Mutating a nanobody against an Emticicia DUF695 protein

The target, a DUF695 domain-containing protein from an unclassified Emticicia, possibly one domain of it: MIKIEFKENHENYSHDDSIIEFPSLGKKLTGDTFWFAVDVEPEISYEKLIQNIVSEFLKDFNAIKKLSIKRSYMWFFHTFDEGDHGVVLTNMDNFRLKLSFVFKFRGHPQEYSFQDEEYFLEREPFLMEMEKQINKYLV

The starting nanobody: QVQLVESGGGLVQSGDSLRLSCTASGRDFTSYLMGWYRQAPGKRRELVADISKYSLIKYADSVKGRFTISRDNTKDTVYLQMNSLKPEDTAVYYCNARNKKTGEEYWGKGTQVTVSS

Predicted starting complex, target first:
């Protein structure tokens, strides 16, 4: 359903620092996670930096898990120069999640680009795998 | 509320240096991710540099090695030292402040930087 990987990177904070993959959709996304490190003190190890990032993803996981039917959550997981990239997840019926890609542009007022293509995931298998992927980096 | 005021923009020649400053007024400067963004005519606003409250720094690839961001939390000020300026650096430069926990985001009004060939 989902894979979350971090490229071990001696250059720190490159655009290849994390990979978010949705294998059943044939989607593999590589991007920067700097935004999630901004509350991290400078002497922290790369391992502890990853723990901080996935702790933020745990908050996103809990929000997705708590979605009522027909409600949506935007999960932004990559930062680029022009904005943040992520997905909109909608709880369709407690059995399926609708997924579409979204880009939030830098600036004011905020502008979004929503990809028209809609994908569907089985809700419970997705939630189980997302939690598993997050937990493999938490201690 | 936080207000951001940029200064230091101007017209320079290719190869010159400029230093931008952004002074924040309002509460709690040290809690913000501070950054410089730029927008050239007909283009999207894009990252130049971000600096966290702990001085963790990210640069856009196009400015690495030429630009340096720094912050002085005692003066509520963030700086951008721009060296080896190129015509493609011509843009309005905006100061940005973001708080991850509250979702607050503020923009300055911008300062024009023009680099002639």

The site centered on a helical stretch of the target carrying hydrophobic F34, W35 and V38, flanked by acidic D32 and D39, with loops around D81 and R106 meeting the nanobody's framework. Numbering is sequential along each chain, not an antibody scheme, and mutations are always in the binder. Every structure and effect here was predicted, and none rests on a binding measurement.

The first step was D50H+S52R+I57E+R98S. In CDR2, D50 lay against target F34, S52 met V38 and I57 grazed F34; in CDR3, R98 rested on target W35. Predicted affinity fell sharply from the start, and no reliable pose emerged. A long, charged arginine may fit poorly beside V38, though any of the four could be responsible.

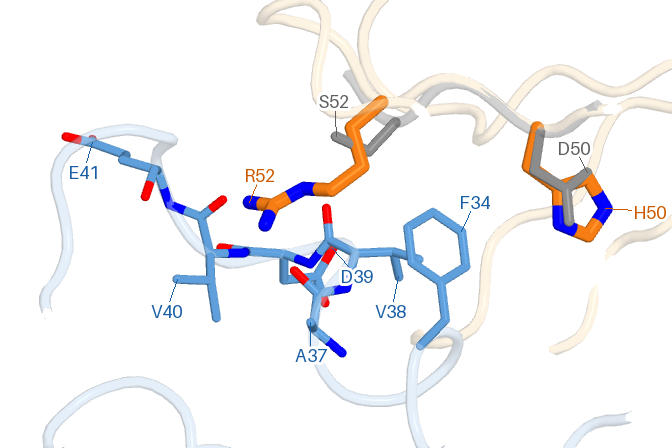
S52R and D50H near target F34, V38 and D39, with old side chains gray, new ones orange and target residues blue. Throughout, dashed lines are the polar contacts of just the one model drawn; some don't hold up in repeat predictions, and the text doesn't count them.

Next, again on the starting design, came K53V+K101G. K53 formed a salt bridge with target D39, which K101 only brushed. The pair was expected to hurt badly. The complex could not be modelled with confidence, perhaps because two positive charges had gone from beside an aspartate.

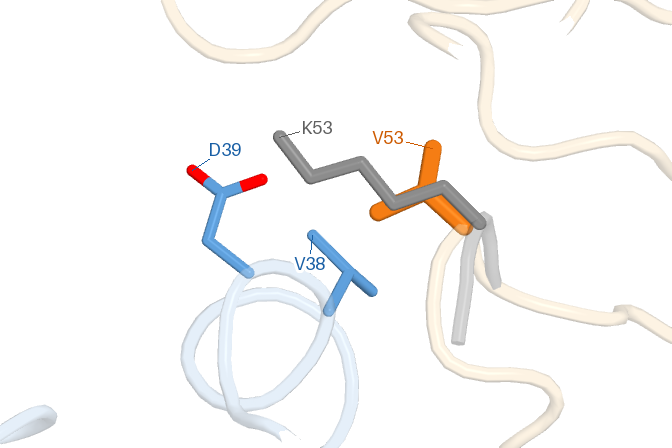
K53V beside target V38 and D39.

L33W+Y54A+K58N+K100F changed all three CDRs. L33 covered target F34, W35 and V38, and Y54 lay along D39 to P42. K58 paired with target D32 and touched F34, while K100 paired with E56 and lay across W35, F36 and V38. The set was predicted to be strongly deleterious, with no dependable pose. Two bulky rings may have crowded the helix just as two salt bridges were removed.

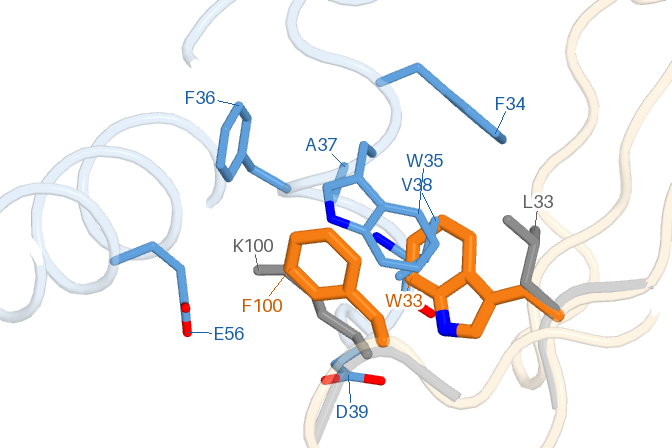
K100F and L33W near target F34, W35, V38 and E56.

L33V+Y54L+K58G+K100S put smaller side chains at those same contacts with the helix and its neighboring acids. Predicted binding dropped far below the start, and the nanobody found no convincing placement. Trimming all four probably gave up too much packing and charge pairing.

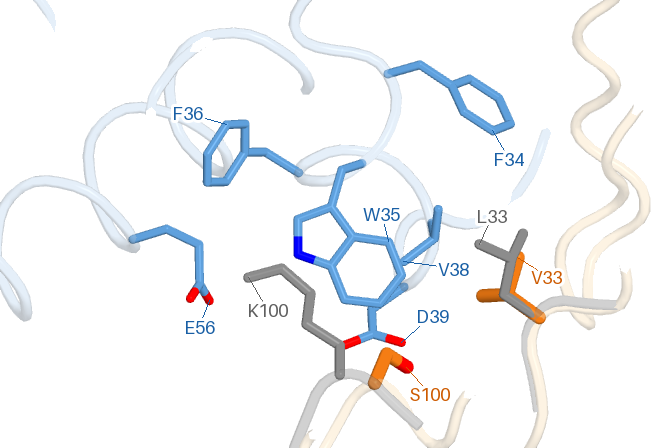
K100S and L33V near target W35, V38 and E56.

In S52E+E105Y, the serine had sat against target V38 and the CDR3 glutamate had skimmed G107 and Q110. This was expected to reduce affinity greatly. There was no trustworthy pose to inspect, but a carboxylate against valine would be a poor chemical match.

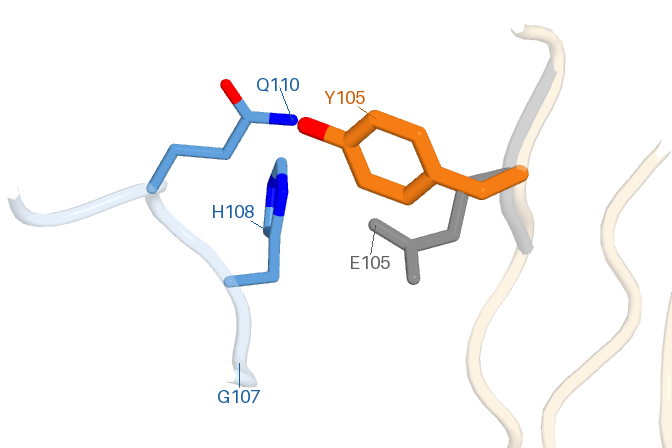
E105Y near target G107, H108 and Q110.

Y54L+S55G+I57T+K58L reworked CDR2. Y54 had spanned target D39 to P42, S55 had no consistent partner, I57 grazed F34, and K58 held the bridge to D32. Predicted affinity rose, making this the best design so far.

The nanobody shifted on the target. L58 gave up the salt bridge and nestled among target Y13, S14, H15, F34 and F80, a largely aromatic pocket that plausibly suits leucine better than a charged amine. T57 hydrogen-bonded to target N12 and paired its backbone with Y13. L54 kept only P42, and G55 remained without a partner. Elsewhere, binder L33 exchanged W35 for F80, L47 reached H15, and R44 left F105 and E111 for E82. No mutation can be credited alone, although Y54L's appearance here and in the previous four-mutation set shows how much context matters.

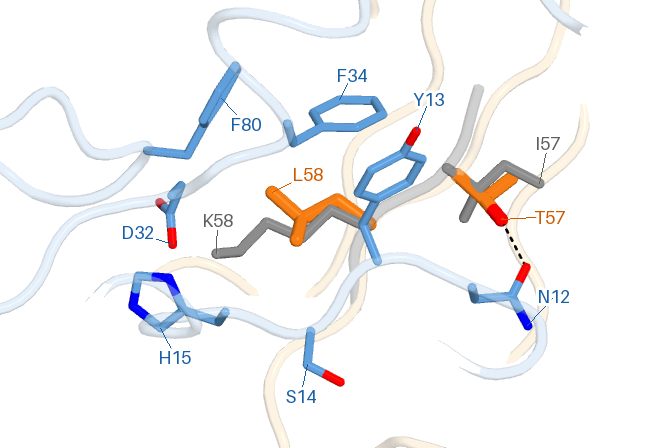
K58L and I57T among target N12, Y13, H15, F34 and F80.

On this new background came S52W+Y59S. S52 still met target V38, while Y59 leaned on N12 and shared a backbone hydrogen bond with Y13. The pair was predicted to diminish binding severely and gave no reliable pose. Tryptophan may be too large beside the helix, and serine would offer N12 little to rest against.

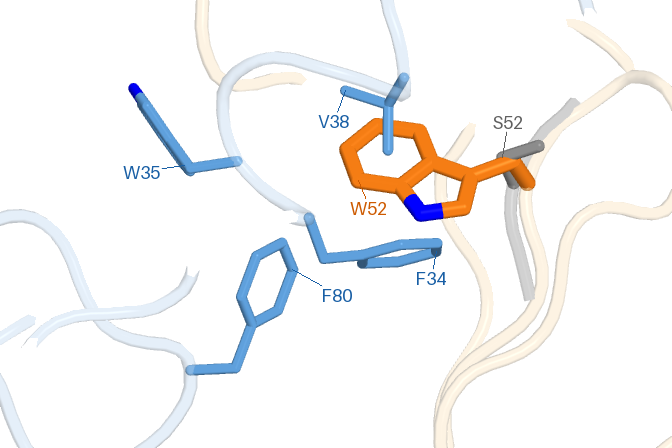
S52W near target F34, W35, V38 and F80.

L54I+L56Y+L58I+N96D altered three leucines and a CDR3 asparagine. L54 touched target P42, L56 lay among Y13, F34, A37 and P42, L58 filled the aromatic pocket, and N96 hydrogen-bonded to R106. The expected effect was a large loss of affinity, with the placement left uncertain. Since the leucines were replaced by other largely hydrophobic residues, shape may matter here as much as greasiness.

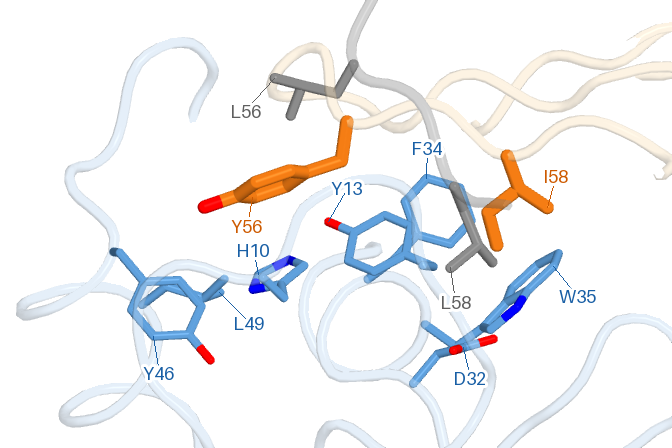
L58I and L56Y with target Y13, D32 and F34.

T57R+E105H replaced the threonine bonded to target N12 and a glutamate that now formed a salt bridge with R106. Predicted affinity fell steeply, and no pose was credible. Histidine would forfeit that charge pair, and arginine may be too long to bond with N12 as threonine did.

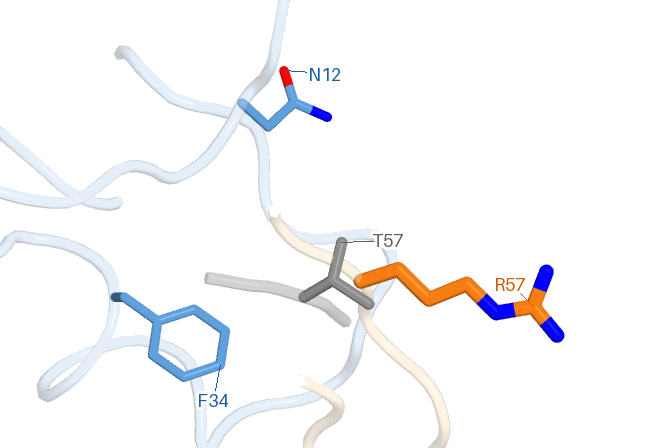
T57R near target N12 and F34.

D50N+T57N+L58D+Y59H followed. D50 now rested on target F80, T57 and Y59 held N12 and Y13, and L58 occupied the pocket. The combination was expected to hurt considerably, and its pose was unresolved. The likeliest suspect is L58D, which would push a charge among aromatic rings and close to target D32.

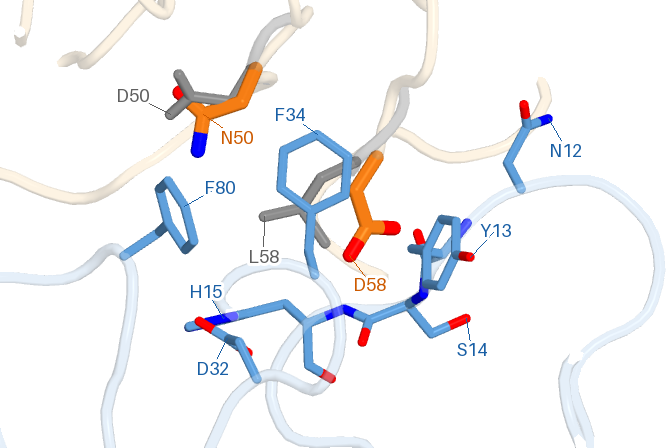
L58D and D50N near target Y13, D32, F34 and F80.

D50E+L56H lengthened the acid on target F80 and exchanged the leucine lying among Y13, F34, A37 and P42. It was predicted to be highly deleterious, again without a firm pose. A polar imidazole may suit that hydrophobic patch poorly, though the longer acid could also have contributed.

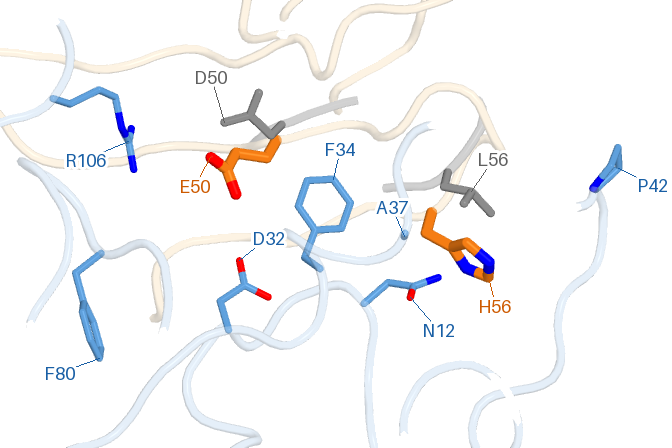
L56H and D50E near target F34, A37, P42 and F80.

T57N+Y59F changed the residues on either side of L58, both in contact with target N12 and the backbone of Y13. This was predicted to boost binding, and it became the best design so far. N57 kept threonine's hydrogen bonds and also packed against N12. F59 retained tyrosine's contacts and added a backbone bond to target H15. The pair probably seated CDR2 more snugly along this loop, though the contacts do not explain how losing a hydroxyl would help. T57N had also accompanied L58D, suggesting that the trouble in that set lay with the other mutations.

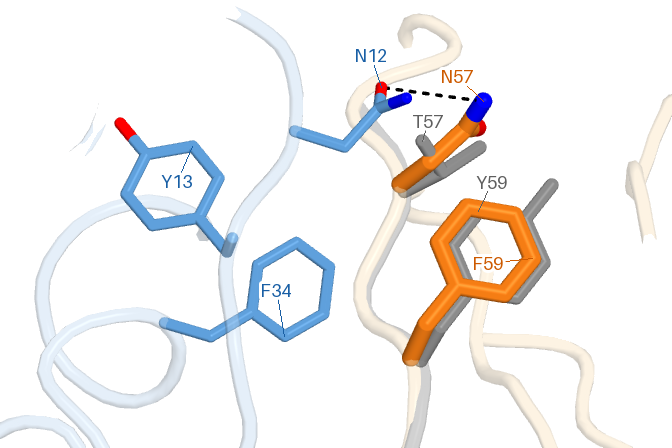
Y59F and T57N beside target N12 and Y13.

N57F+G103Q then replaced that asparagine on target N12 and a CDR3 glycine whose backbone bonded to H108. Predicted affinity fell far below the best design so far. F57 kept the backbone bond to Y13 but lost N12, and Q103 only grazed H108. Binder F59 lost both backbone bonds, and L33 traded V38 for F34. A ring cannot hydrogen-bond as the amide did, which may have loosened the neighboring backbone pairing, while glutamine may have denied CDR3 a conformation open to glycine.

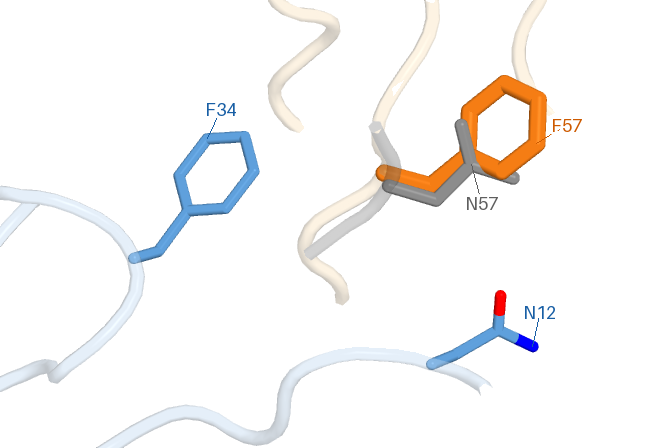
N57F near target N12 and F34.

L58I+F59Y swapped the pocket leucine for its isomer and restored the hydroxyl to the ring on target N12. The pair was expected to reduce affinity markedly, and no convincing pose formed. Tyrosine had been tolerated earlier, albeit with T57, so suspicion falls on isoleucine, whose branch near the backbone may fit the pocket badly.

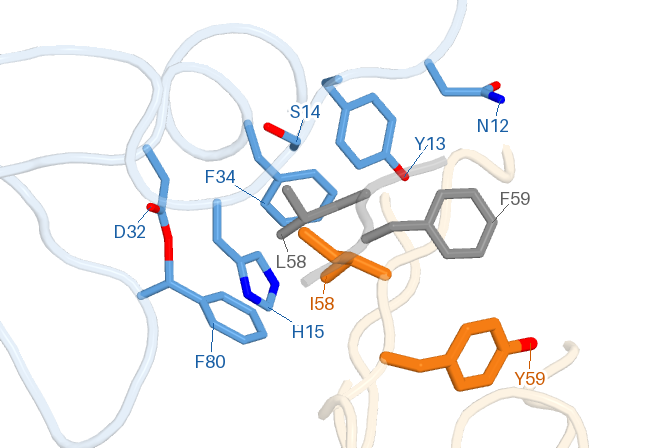
L58I and F59Y near target N12, Y13, H15, F34 and F80.

S52I+N57V+R98Q+G103L touched several parts of the site. S52 met target F34 and V38, N57 bonded to N12, R98 lay on W35 and R106 despite the like charge, and G103 bonded to H108. Predicted binding was greatly diminished, with no dependable pose. Any relief of charge repulsion was perhaps outweighed by added bulk at 52 and 103 and the lost amide at 57.

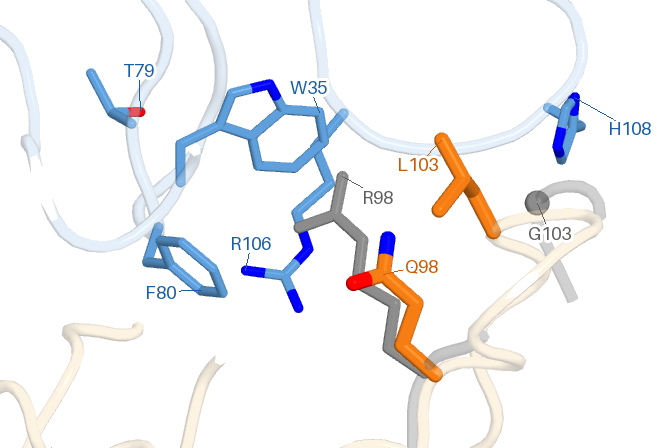
R98Q and G103L near target W35, R106 and H108.

The best design overall carried Y54L+S55G+I57N+K58L+Y59F, all in CDR2. Its predicted binding was far better than the start's, and its modelled interface was moderately confident.

Its sequence: QVQLVESGGGLVQSGDSLRLSCTASGRDFTSYLMGWYRQAPGKRRELVADISKLGLNLFADSVKGRFTISRDNTKDTVYLQMNSLKPEDTAVYYCNARNKKTGEEYWGKGTQVTVSS

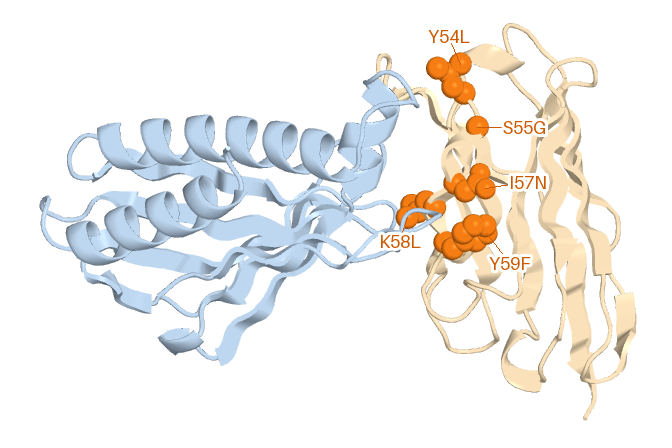
The final complex, with the target pale blue, the binder pale orange and side chains that differ from the start as orange spheres.

For this target, the predictions favor a CDR2 that combines hydrophobic packing with backbone pairing. That means leucine at 58 in the pocket of target Y13, H15, F34 and F80, with leucines at 56 and 54 reaching toward P42. Beside them, a compact hydrogen-bonding residue at 57, such as asparagine, engages target N12, and an aromatic at 59, phenylalanine in the best design, lies along the same loop. Binder L33 and a small S52 cover V38. Around this core, the model pairs binder E105 with target R106, K100 with D39, R44 with E82 and D61 with K7, while Y37 and N96 hydrogen-bond to R106 and G103 to H108.

The predictions disfavor larger residues at 52 or 103, charged or purely hydrophobic ones in place of the hydrogen bonder at 57, isoleucine or aspartate at 58, rings at 56, and loss of the acid at 105. Every step changed several residues at once, so these preferences remain inferences from combinations.